The site on this target, a DUF1488 domain-containing protein from Chitinolyticbacter meiyuanensis, mixes greasy aromatic rings with acidic side chains across strands, loops and helices. A nanobody must cover the nonpolar surface without stranding polar groups away from water.

Target sequence: MNAPIRFALGCSFDFDRNGVAFYATHNGEEILCLVSEEALQEHFGADGGAQAFIDAFEFHRIEIERVAEKRIRNGDQEPIMLVSRDF

Starting nanobody: QVQLQESGGGLVQAGGSLRLSCAASGQTSSIKLMGWFRQAPGKEREFVALIVLSGGRTYYADSVQGRFTISRDNAETTVYLQMNSLKPEDTAVYYCAAYENKLLSSDDDFQYWGQGTQVTVSS

Co-folded model of the target and the binder:
Amino acid sequence: MNAPIRFALGCSFDFDRNGVAFYATHNGEEILCLVSEEALQEHFGADGGAQAFIDAFEFHRIEIERVAEKRIRNGDQEPIMLVSRDF
Amino acid sequence: QVQLQESGGGLVQAGGSLRLSCAASGQTSSIKLMGWFRQAPGKEREFVALIVLSGGRTYYADSVQGRFTISRDNAETTVYLQMNSLKPEDTAVYYCAAYENKLLSSDDDFQYWGQGTQVTVSS
């Protein structure tokens, strides 16, 4: 039985982890996900400051969330870190 | 509370340089990010540069990459913007800004702002 994975609408640029942070919920647990600024630059056209990374995430979030969902279902360790090679 | 005071603006010819300063005072230990924004007449305020105070990591708008350098004073909560190879399109009011969190939400603005300093680049 596969419990649904849902993603919250909000996101933030994380200056410690250097990426866009977003959250999923699975089995009643909140899961921290992050897509690196490197991945956003290389695969999604982001450049410049934090707003450009947030904009790239929001424009492409369906694809990014699908990758995060696969990692969550694989049981990967949190936080779910999506880097350039994941795309 | 935090107060920000900019200085160093002025009139300069294209190709010239200016150095802006922003001194933070008050309860500055909570500040995690400091940066510079600018606003030209009739345009929206735009990001210029940002420094993360704990590690010194910097970010730049594409339009200023390679020409502007943000830095900080090691002893005080003061940041600087060295602006080289200035162009008429850099003409704007430059604002210092500060933020108390290392997570900048898509819905948030910076919490503290200076009054602005005018930079005018003549051709």

Numbering runs sequentially along each chain, without an antibody scheme. All structures and outcomes here are computed, not measured. Each candidate is compared with the parent, the best design up to that point.

## Candidate 1

With L to T at position 103 and L to V at 104, predicted binding is reduced. In the parent's CDR3, L103 rests on target S12 and D14, and L104 forms a backbone hydrogen bond with target F13. The candidate cannot be placed reliably, so the cause is unclear.

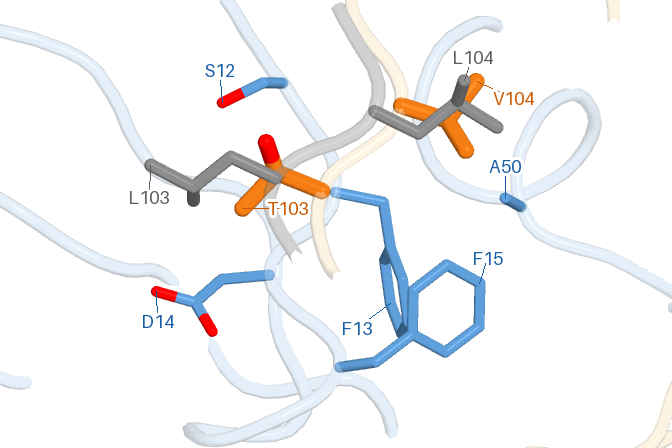
L to T at 103 and L to V at 104 near target S12, F13 and D14, with old side chains gray, new ones orange and target residues blue. The close-ups each come from a single predicted structure, whose polar contacts are dashed; the text follows the consensus of the predictions, so the two can differ.

## Candidate 2

Changing Y to G at position 59 makes the modelled interaction much weaker. This CDR2 tyrosine lies against target F13 and F15 and hydrogen-bonds to N18 and E37. No dependable pose emerges with glycine, probably because a central side chain is missing.

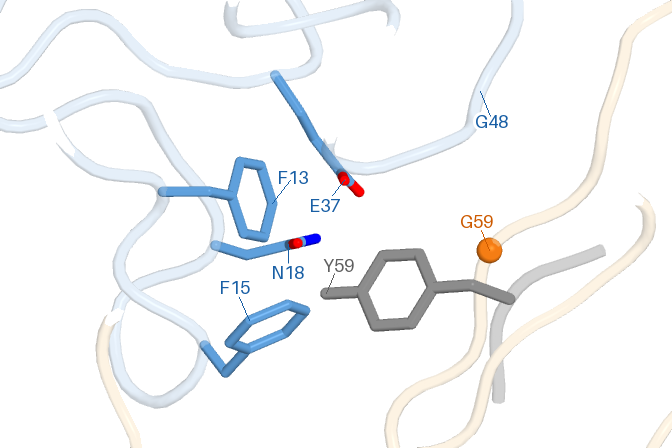
Y to G at 59, with target F13, F15, N18 and E37.

## Candidate 3

K to L at position 102 improves predicted binding and is carried forward. The backbone hydrogen bond to target F15 stays, while a salt bridge to target D16 gives way to packing on F15. Covering that ring seems worth more than the charge pair.

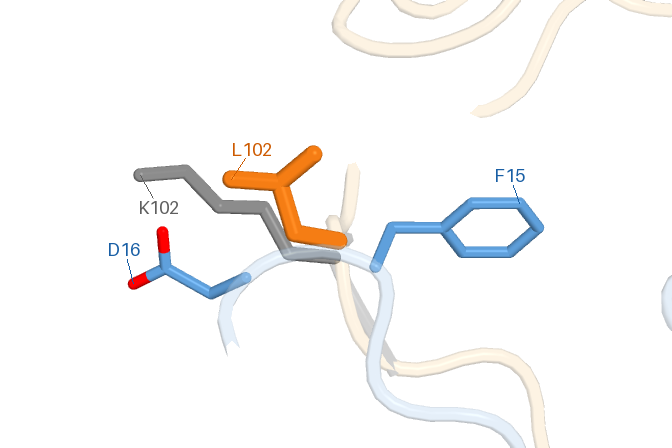
K to L at 102, with target F15 and D16.

## Candidate 4

Combining Y to F at position 59 with S to W at 106 sharply reduces predicted binding. Phenylalanine lacks the hydroxyl that bonds to target E37, and tryptophan may crowd target C11 and I54, which serine touches. Without a trustworthy pose, neither explanation is established.

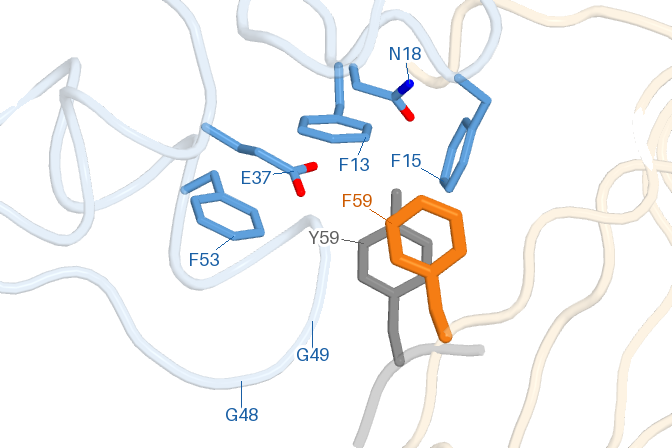
Y to F at 59, with target F13, F15, E37 and F53.

## Candidate 5

With R to K at position 57 and Y to M at 59, the modelled interaction gets stronger, making this the parent. Lysine keeps the salt bridge to target E37 but touches N18 without arginine's hydrogen bond. Methionine loses tyrosine's bond to E37, retains target F13, F15, G49 and F53, and adds A50. Its flexibility may suit this nonpolar patch, though the mutations share the credit.

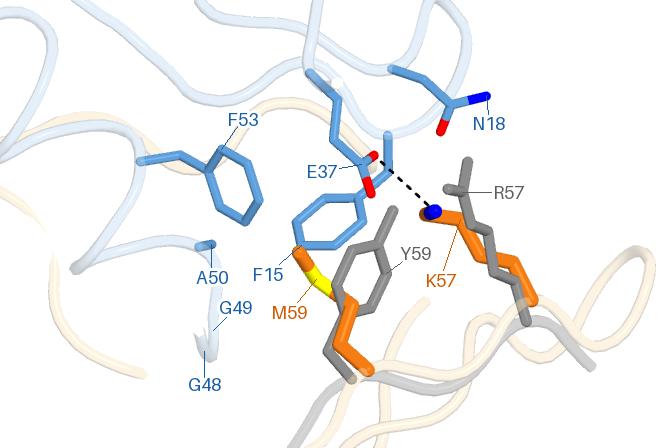
R to K at 57 and Y to M at 59, with target F15, N18, E37, A50 and F53.

## Candidate 6

A candidate carrying L to Y at position 103 and S to Y at 105 is predicted to bind more weakly. Y105 now leans on target S12, but Y103 leaves it, keeping only D14. Binder M59 also loses target F53, and S106 loosens its hold on target C11, suggesting that the rings disturb the fit.

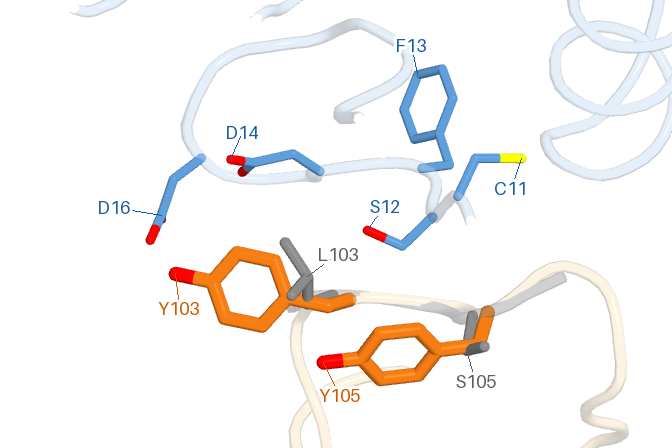
L to Y at 103 and S to Y at 105, with target C11, S12 and D14.

## Candidate 7

I to L at position 31 and S to G at 106 greatly improve predicted binding, and both enter the parent. Position 31, in CDR1, makes no lasting contact either way. G106 gives up serine's bonds to target C11 and only grazes Q51 and I54. However, binder S105 gains hydrogen bonds to target S12 and the C11 backbone, and K57 reaches target F15. Glycine may let the loop settle, although its effect is not isolated.

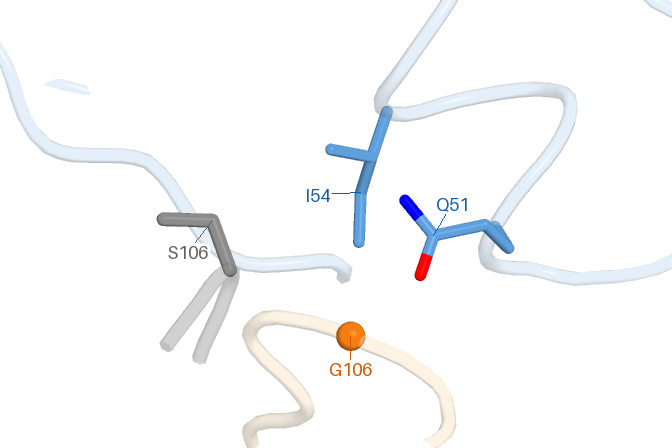
S to G at 106, with target Q51 and I54 and the old binder overlaid on the new pose.

## Candidate 8

The modelled interaction gets weaker with L to H at position 103 and L to V at 104. Valine keeps leucine's contacts with target F13 and F15 and adds A50, which binder M59 loses. Histidine misses target S12, and binder S105 stops bonding to it, a plausible source of the decline.

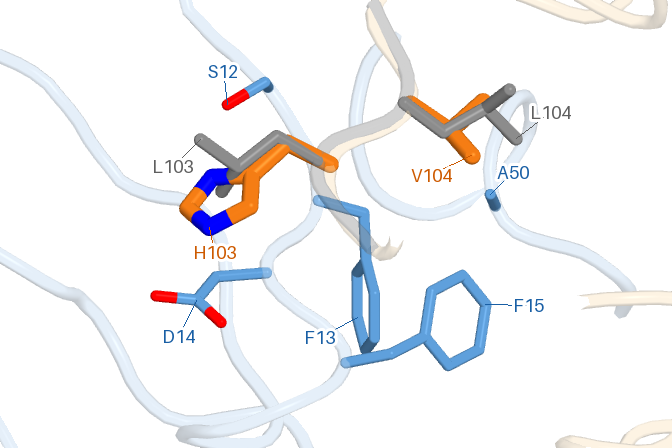
L to H at 103 and L to V at 104, with target S12, D14, F15 and A50.

## Candidate 9

After K to D at position 57 and M to L at 59, the nanobody is predicted to bind far more weakly. Aspartate loses lysine's contacts with target F15, N18 and E37, and E37 may repel it. Leucine trades target F13 for G48, so either mutation could contribute.

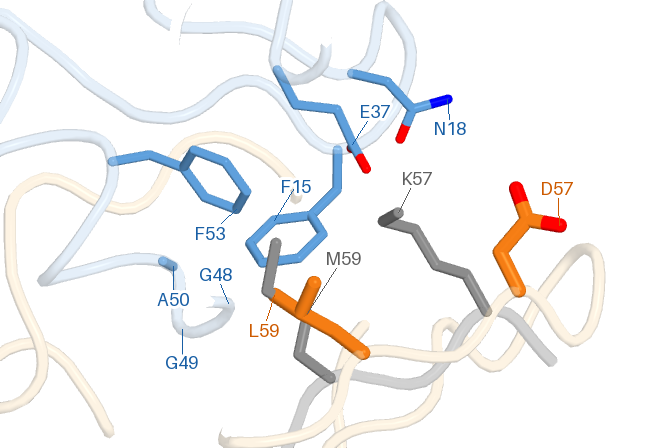
K to D at 57 and M to L at 59, with target F15, N18, E37 and G48.

## Candidate 10

L to M at position 103 leaves predicted binding essentially unchanged, and the parent stays. Methionine, similarly sized and nonpolar, still spans target S12 and D14. Binder S105 loses its bond to the target C11 backbone at little apparent cost.

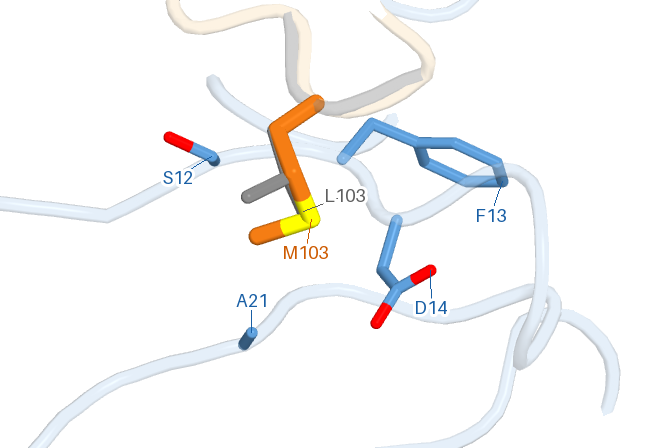
L to M at 103, with target S12 and D14.

## Candidate 11

With K to N at position 57 and L to M at 102, the modelled interaction holds about level, and neither is adopted. Asparagine only brushes target N18, giving up F15 and the E37 salt bridge. Methionine preserves leucine's hold on target F15 and adds D16. Either the bridge is dispensable or methionine compensates.

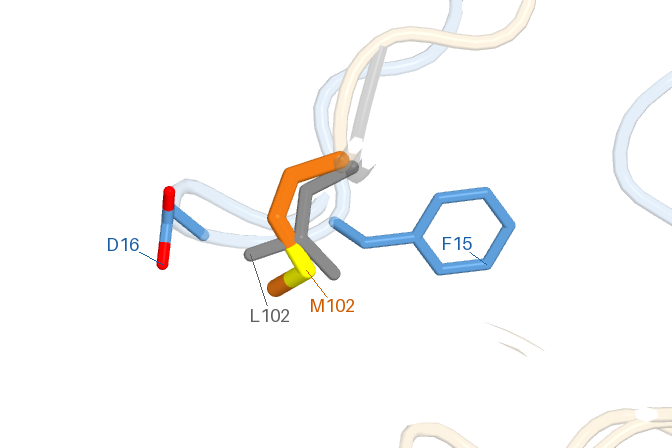
L to M at 102, with target F15 and D16.

## Candidate 12

Predicted binding falls steeply with K to L at position 57 and L to S at 104. Leucine cannot pair with target E37 as lysine does, and serine offers little to cover target F15. The pose is too uncertain to separate these effects.

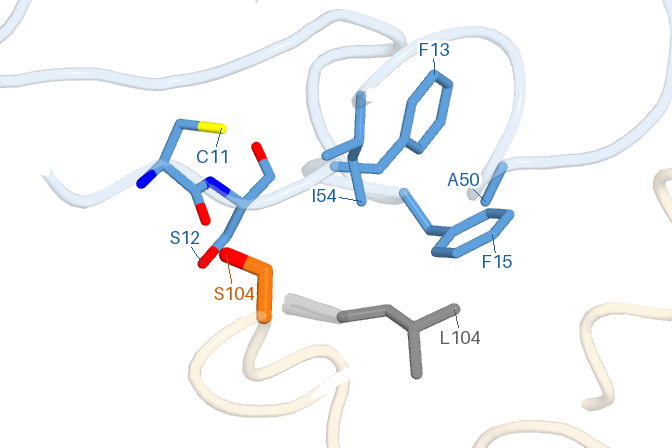
L to S at 104, with target F13 and F15 and the candidate overlaid on the parent's pose.

## Candidate 13

L to N at position 103, together with G to A at 106, makes the modelled interaction much weaker. Asparagine keeps target D14 but loses S12, while alanine adds only glancing contacts with target C11 and E58. Binder S105 loses both hydrogen bonds and K57 leaves target F15, so the loop may have shifted.

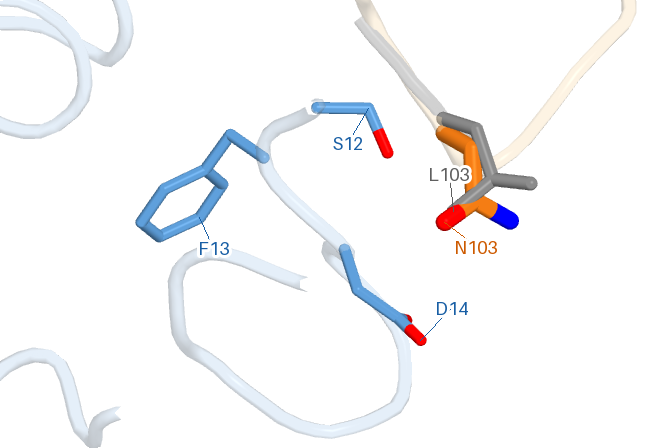
L to N at 103, with target S12 and D14.

## Candidate 14

Mutating L to W at position 104 strongly reduces predicted binding. Tryptophan retains target F13 and F15 and also reaches A50, Q51 and I54, while binder D107 stops packing on Q51. The ring may be too bulky here: touching more residues need not mean fitting better.

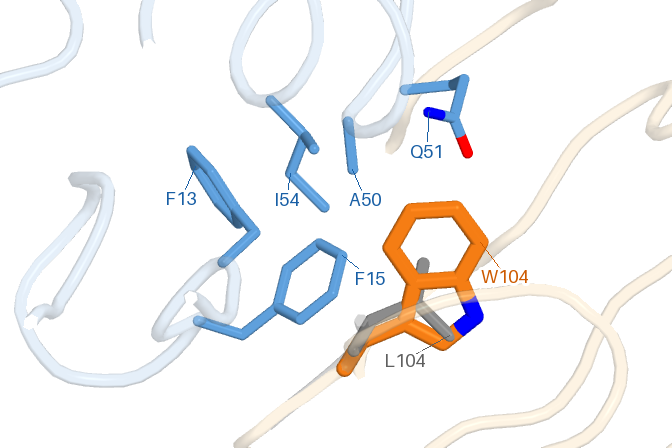
L to W at 104, with target F15, A50, Q51 and I54.

## Candidate 15

With S to N at position 105 and D to F at 107, predicted binding is far weaker. Asparagine bonds to the target C11 backbone but no longer to S12. Phenylalanine still touches target Q51, but the backbone hydrogen bond there disappears. Both polar losses may matter.

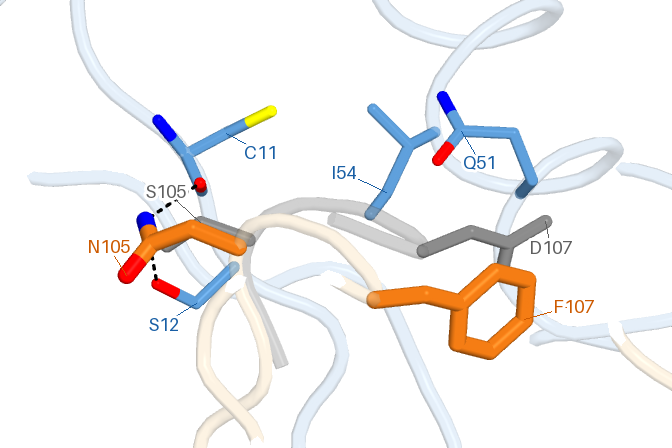
S to N at 105 and D to F at 107, with target C11, S12 and Q51.

## Candidate 16

L to Y at position 103, now alone, weakens the modelled interaction. Tyrosine keeps target D14 but loses S12. Binder S105 also lets go of S12, and D107 stops packing on target Q51, suggesting that the ring unsettles the loop.

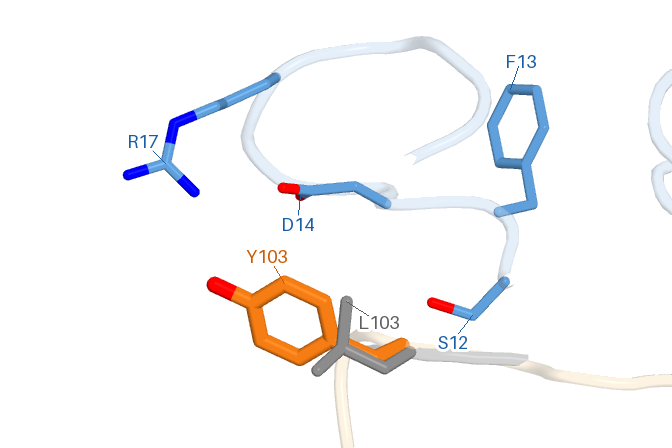
L to Y at 103, with target S12 and D14.

## What the target wants

The best design is candidate 7, which carries L31, K57, M59, L102 and G106 and is predicted, with a confident pose, to bind far more tightly than the start.

Final nanobody: QVQLQESGGGLVQAGGSLRLSCAASGQTSSLKLMGWFRQAPGKEREFVALIVLSGGKTMYADSVQGRFTISRDNAETTVYLQMNSLKPEDTAVYYCAAYENLLLSGDDDFQYWGQGTQVTVSS

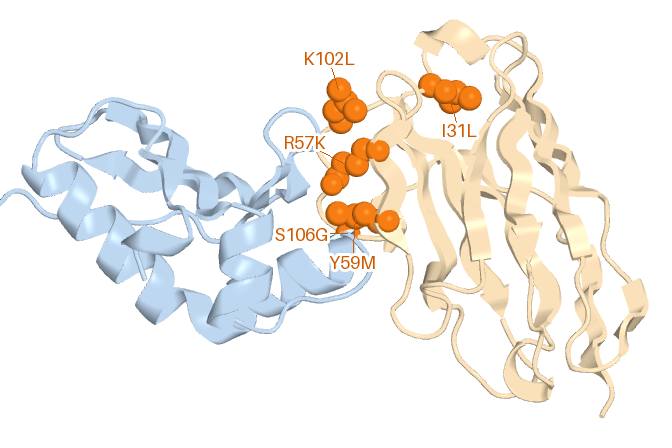
The final complex, target pale blue and binder pale orange, with mutated side chains as orange spheres.

The predictions favor nonpolar cover for target F15, supplied by binder L33, L50, V52, M59, L102 and L104. M59 also reaches target F13 and F53. Beside it, K57 pairs with target E37, although asparagine is tolerated alongside M102.

In CDR3, they favor backbone hydrogen bonds from positions 102 and 104 to target F15 and F13, and leucine or methionine at 103, spanning target S12 and D14. The preferred loop continues with serine at 105 bonding to target S12, glycine at 106, and aspartate at 107 against target Q51.

The modelled results argue against glycine at 59, tyrosine at 103 and tryptophan at 104. On evidence from paired mutations only, they also discourage aspartate or leucine at 57 and polar replacements at 103 and 104.